Our target is a DUF3455 domain-containing protein from the fungus Puccinia striiformis, or possibly one domain of it. The site is mostly beta strand, with a few adjoining loops.

Here is the target sequence: MFKRVLSLQAFLLAATVFGQQLPSPLQSPAALGLQLKAQFAGSGNQIYKCVASSTGSTWVSAGAEAQLQGSGPTAGQRGHHYFENGKPVFNLNTVGRVDVVKVAEAPAPSGPGDVKWLELRVVSGPFRAVYRTQSQGGVPRAPPSNPCSQQYSQVPYSATYSFYA

And here is our starting point, a helical minibinder of 79 residues: SEEDEARVAAMSDEEVNELFRRIMRRVRRRQRRARRLFGREAAAQVQMPPEDARLMDYIHERRTGRDFENGKPAEDADV

A model of the two together, with the target as the first chain:
């Protein structure tokens, strides 16, 4: 009991050093043998559609749209993040199109008002993995009206998108 | 309406994507104004212009397919 508690605390403290550790179950890029190639600050909206059912109305995720501003190795570069045919896309002005699929997620360390941190696998493009981290906002603050009087909600968010190969 | 549905149906995939991006640019402009004048909470509650909202079901169907069957989110919609 005591040893397991100390080990958990040591793990959590290590996770705060320079952001090299990611919350479980996200696998770190180092564990995958990957190096940072591109990084962008994303700012935009998570989009929700009001869906009515027999028990009321709910917000259902309907994609995202964000502007990307380069940082680190891609300082000064730009791009856009959006959805096409229900799939997430990054269009990086200098690099081109990157198509991804989500493979893992973890609650944001900052709390439930912030969208989850993500591990994404690249299915098309010049990278192997993409991570969404340092997220702020993007979660609806209240359920939709019942009945659905507002069909869509756009919830402002920001996050860091890091591209590894 | 049938007019809105027909308008979107006549568009190419690229035209639909550009229309969606234009709608979202208008929303972001409203959000920036609301944030500047009334703070972060007001920006989070900005509504889409009514004429844009009328188009969104048709645009969304074209852009995402059938993502809302049985009220469930698309598997990869949160990215």

All the structures and outcomes that follow are computed predictions, and none has been tested experimentally. Every substitution is in the binder, and each mutant is built on the best design so far.

We begin with M24R, which is predicted to make the interaction with the target far weaker. In the binder's second helix, Met24 lies against the target's Asn45, Ile47, Glu65 and Gln154. With arginine there, no reliable pose emerges, perhaps because a charge is poorly tolerated beside Ile47. We keep methionine.

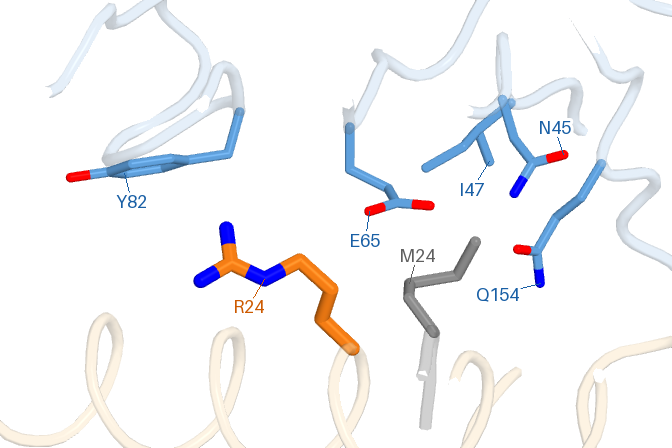
M24R near the target's Asn45, Ile47, Glu65 and Gln154, with the old side chain gray, the new one orange and target residues blue. Here and below, any dashes link polar atoms that lie close in one sampled model; the description keeps to bonds found in a majority of the models.

Following A44S+R62H, the complex shows about the same predicted binding. In the third helix, Ser44 rests on the target's Pro156, which alanine only grazed. In the fourth, His62 gives up arginine's faint contact with target Asn85. Both positions seem peripheral, and neither substitution is kept.

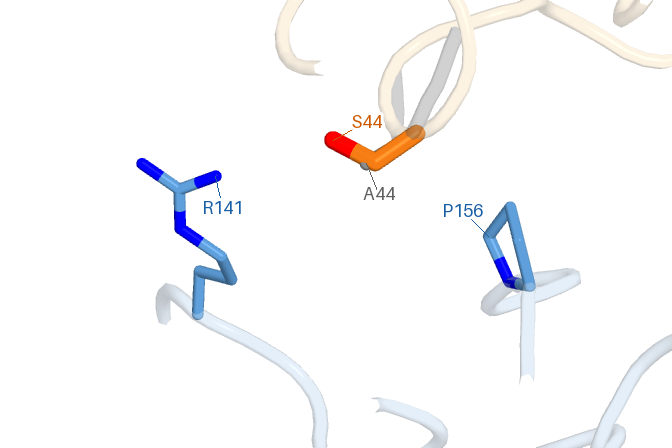
A44S with the target's Arg141 and Pro156.

For R63S+E69F, the predicted outcome is a large improvement in binding. Binder Arg63 made hydrogen bonds to the target backbone at Phe83, Asn85 and Gly86, whereas serine simply sits against Asn85. In the fifth helix, Glu69 had no lasting contact, but phenylalanine covers the target's Lys49, Val51 and Ala62. Burying that largely nonpolar patch may help, though we cannot divide the credit. Both go forward.

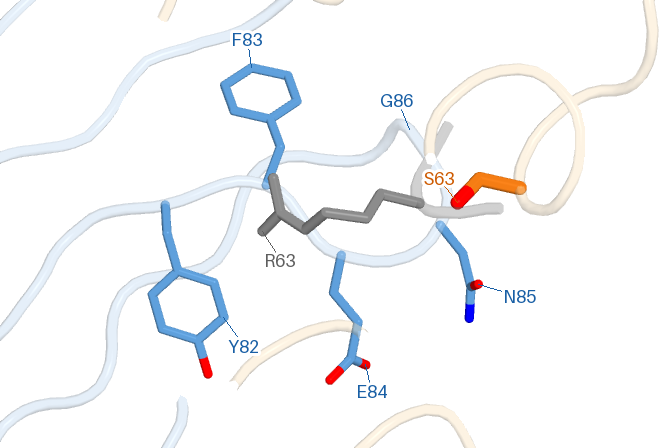
R63S beside the target's Phe83, Glu84, Asn85 and Gly86.

In the F20W mutant, the modelled association is weaker than in the best design so far. Phe20, in the second helix, rests on the target's Ile47 and Glu65. Tryptophan keeps these and also reaches Tyr82 and Phe83, so the added contact doesn't explain the loss, although the larger ring may fit awkwardly. Phenylalanine stays.

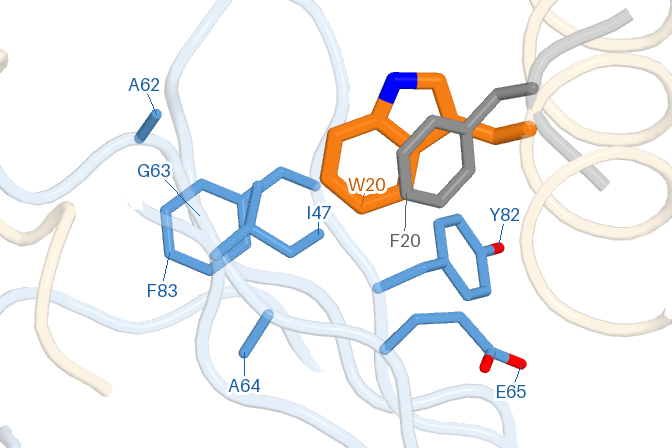
F20W among the target's Ile47, Glu65, Tyr82 and Phe83.

With A77V, predicted affinity is about level. In the binder's tail, valine touches the same target residues as alanine: Ser61, Ala62 and Phe83. The extra bulk apparently adds little, so we stay with alanine.

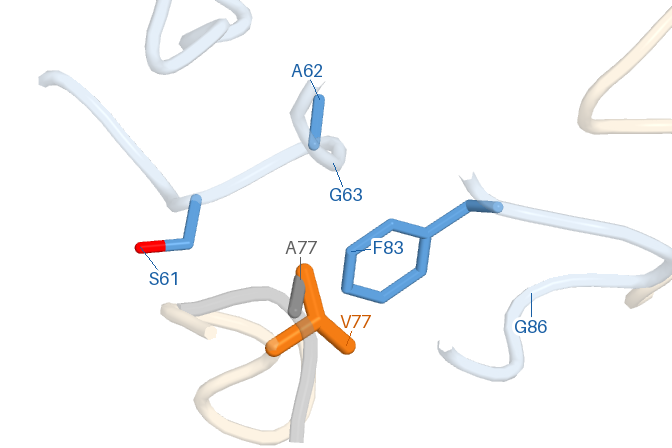
A77V with the target's Ser61, Ala62 and Phe83.

With T64F in place, the binder is expected to bind better. Thr64, in the fourth helix, only brushed the target's Asn85 and Gly86, while phenylalanine settles onto Ala62 and Gly86. Such small residues plausibly leave room for a ring to lie flat. We carry it forward.

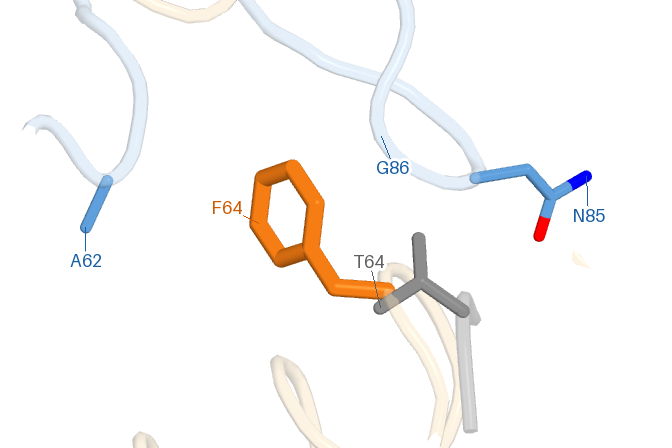
T64F beside the target's Ala62, Asn85 and Gly86.

Relative to the best design so far, R21F makes the predicted interaction stronger. Arg21, in the second helix, leaned on the target's His80. Phenylalanine keeps that contact and adds Tyr82, suggesting that this aromatic patch suits a nonpolar ring. It joins the design.

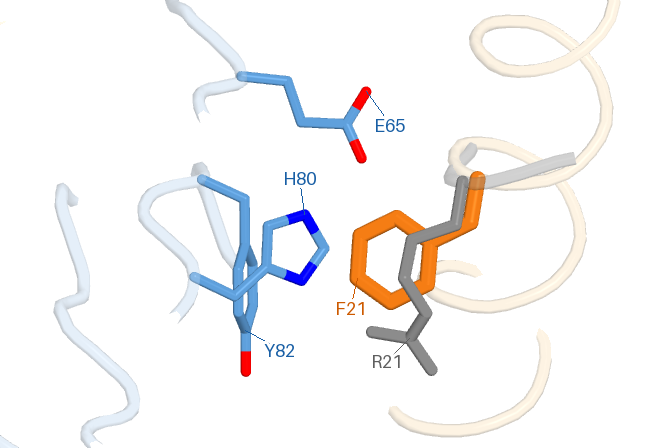
R21F with the target's Glu65, His80 and Tyr82.

Following F21Y+D57L+F64L, the complex shows impaired binding in the model. Tyr21 loses contact with the target's Tyr82, and Leu64 loses Ala62 and Phe83. In the fourth helix, Leu57 still touches target Lys49 and Tyr152, but cannot make aspartate's salt bridge to the first or its side-chain hydrogen bond to the second. Any of these losses could matter, and we keep none of the substitutions.

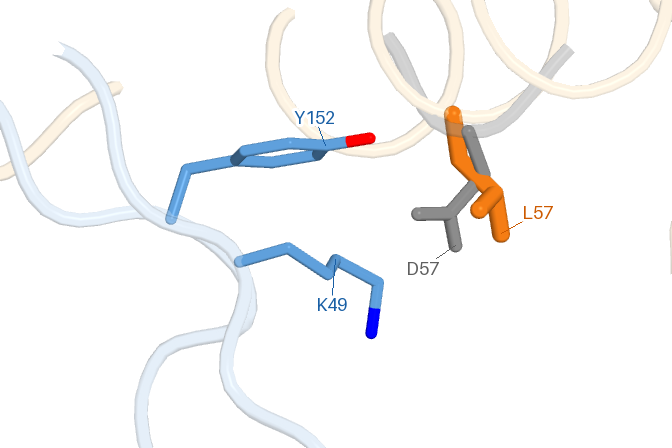
D57L beside the target's Lys49 and Tyr152.

For Y58A, the computed outcome is essentially no change in binding. Neither side chain at this fourth-helix position holds a contact with the target, which probably explains the indifference. Tyrosine remains.

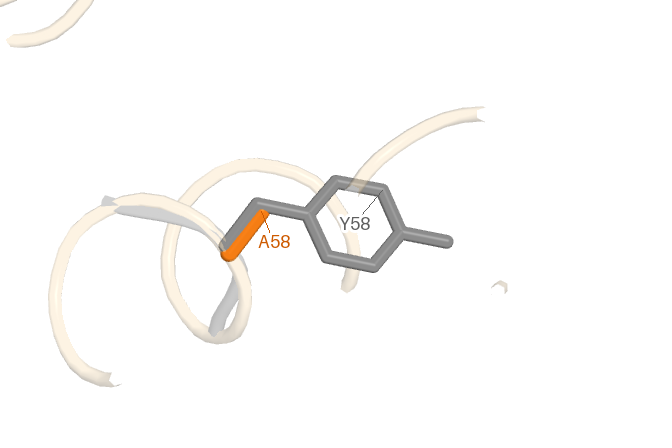
Y58A, with no target residue near enough to draw.

In the N70R+A74P+D76N mutant, the predicted association is stronger. Arg70, like asparagine before it, only skims the target's Val51. In the tail, Pro74 comes lightly against target Val60 and Ser61, while Asn76 keeps aspartate's contacts with Pro88 and Val101 and its hydrogen bond to the Lys102 backbone. These contacts hardly explain the gain, though proline may stiffen the tail. All three go forward together.

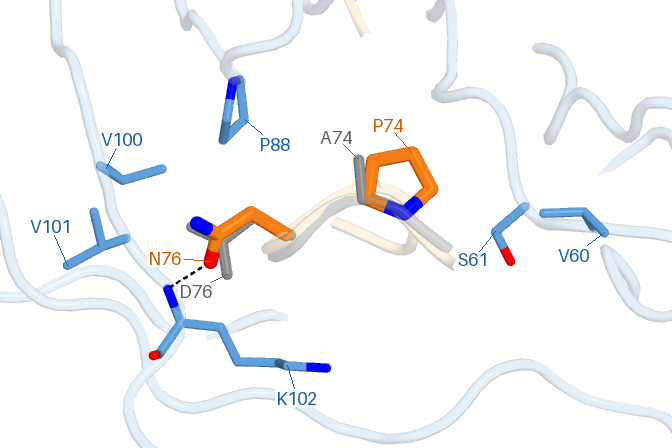
D76N and A74P near the target's Val60, Ser61, Pro88, Val101 and Lys102.

With A77L+V79F, predicted affinity falls. Leu77 touches more of the target but loses alanine's backbone hydrogen bond with Gly63. At the binder's tip, Val79 nestles among target Pro88, Leu118 and Leu120. Phenylalanine gains contacts, including Phe83 and Val100, but leaves Leu118. The added bulk may displace the tail, though neither substitution can be singled out. We discard both.

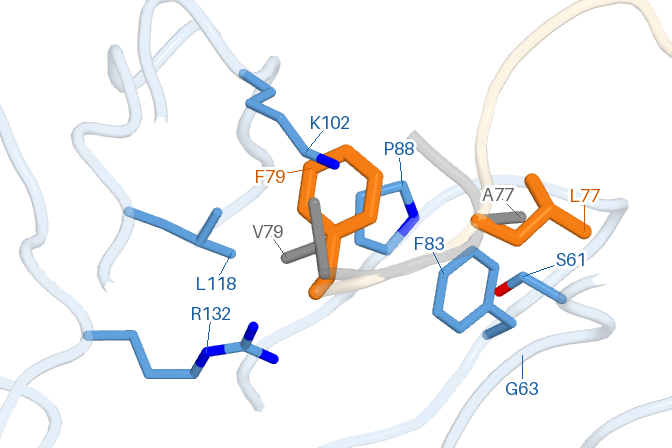
V79F and A77L among the target's Ser61, Gly63, Phe83, Pro88 and Leu118.

With Q47S in place, the binder is expected to bind about as well as before. This loop residue touches the target's Gln150 either way, so its length seems unimportant. We retain glutamine.

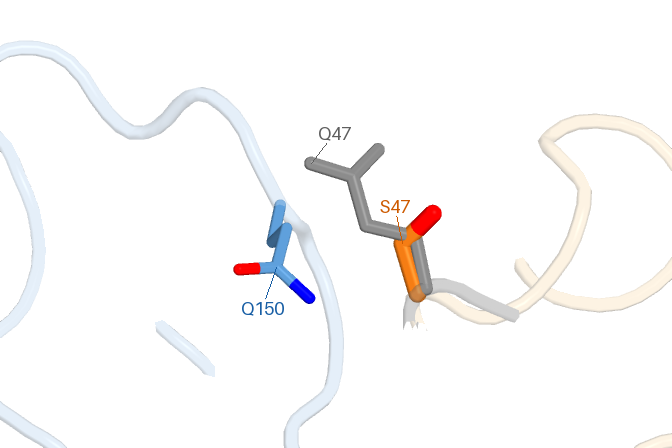
Q47S beside the target's Gln150.

Relative to the best design so far, F21R makes the modelled interaction weaker. The restored arginine has no stable partner, and the ring's contacts with target His80 and Tyr82 disappear. That supports our earlier reading of this patch, and phenylalanine stays.

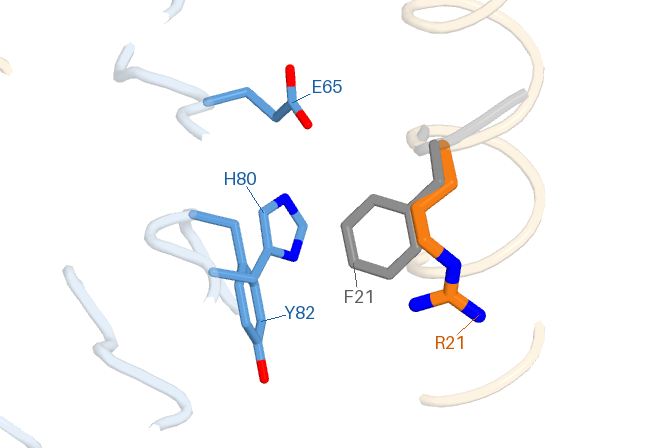
F21R with the target's Glu65, His80 and Tyr82.

Following S63F, the complex shows greatly impaired predicted binding. Phenylalanine touches the target's Gly86 as well as serine's partner Asn85, but binder Asn17 loses its hydrogen bond to target Glu84. A bulky ring may disturb how the binder sits against this loop. We keep serine.

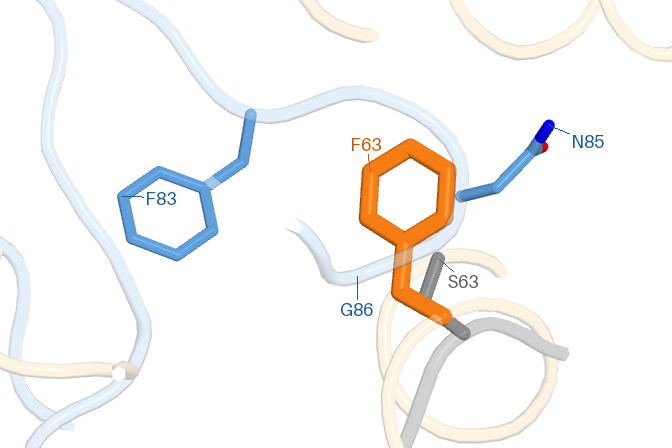
S63F beside the target's Phe83, Asn85 and Gly86.

For F20I, the predicted outcome is no real change in binding. Isoleucine leaves the target's Ile47 and Glu65 and only grazes Phe83, while binder Met24 picks up target Asn45 and Gln154, perhaps compensating. The ring appears dispensable, but the substitution is not adopted.

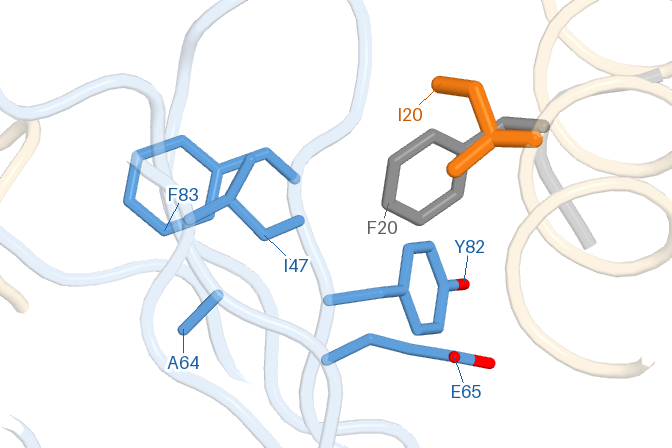
F20I among the target's Ile47, Glu65 and Phe83.

In the F20R+P74E+A77I mutant, the computed association is weaker. Arg20 trades contact with the target's Ile47 and Glu65 for a hydrogen bond to the Phe83 backbone. Glu74 loses proline's light touch on Val60 and Ser61, and Ile77 gains Ala62 and Phe83 but loses the backbone bond to Gly63. The causes cannot be separated, and none of these is kept.

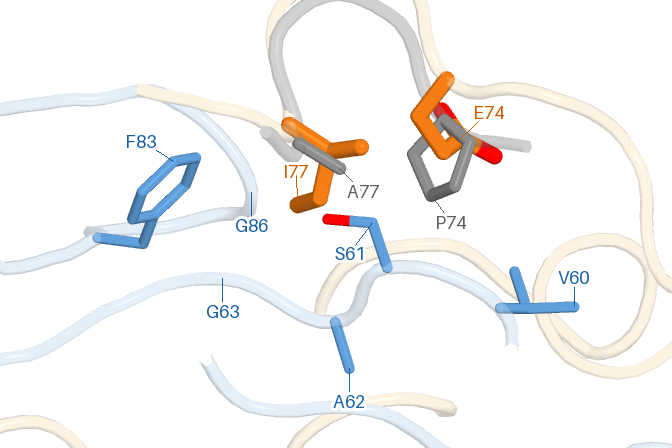
A77I and P74E near the target's Val60, Ser61, Ala62, Gly63 and Phe83.

The best design overall therefore carries R21F+R63S+T64F+E69F+N70R+A74P+D76N. It is predicted to bind far better than the starting design, with a confidently modelled interface.

Here is its sequence: SEEDEARVAAMSDEEVNELFFRIMRRVRRRQRRARRLFGREAAAQVQMPPEDARLMDYIHERSFGRDFFRGKPPENADV

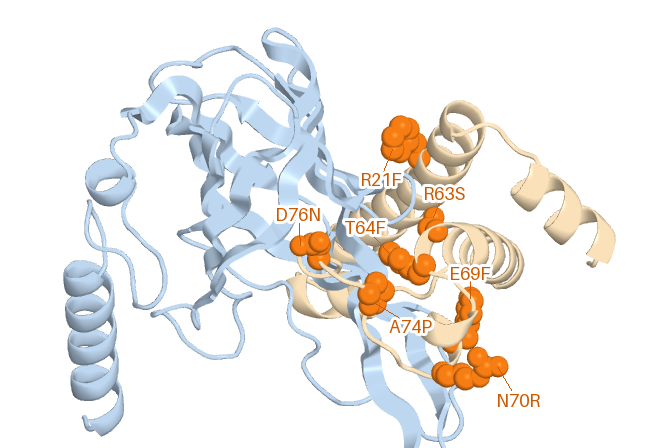
The whole final complex, with the target pale blue, the binder pale orange and the side chains that differ from the start as orange spheres.

So what does this target want? The predictions favor nonpolar side chains on its strands: methionine at binder position 24 against target Ile47, phenylalanine at 21 against His80 and Tyr82, and phenylalanine at 64 over Ala62 and Gly86. They also favor phenylalanine at 69, near target Lys49, paired with a small serine at 63. Binder position 20 accepts phenylalanine or isoleucine.

Around these, the favored design retains binder Asp57 against target Lys49 and Tyr152, and binder Asn17 bonded to target Glu84. Its tail has Pro74, Asn76, a small Ala77, and Val79 tucked against target Leu118 and Leu120, though the evidence for these tail residues comes mostly from combined substitutions.

The predictions argue against arginine at binder positions 21 and 24, tryptophan at 20, phenylalanine at 63 and, less certainly, bulkier residues in the tail. Extra contact alone is not enough here, and a ring seems to help only where the surface has room for it.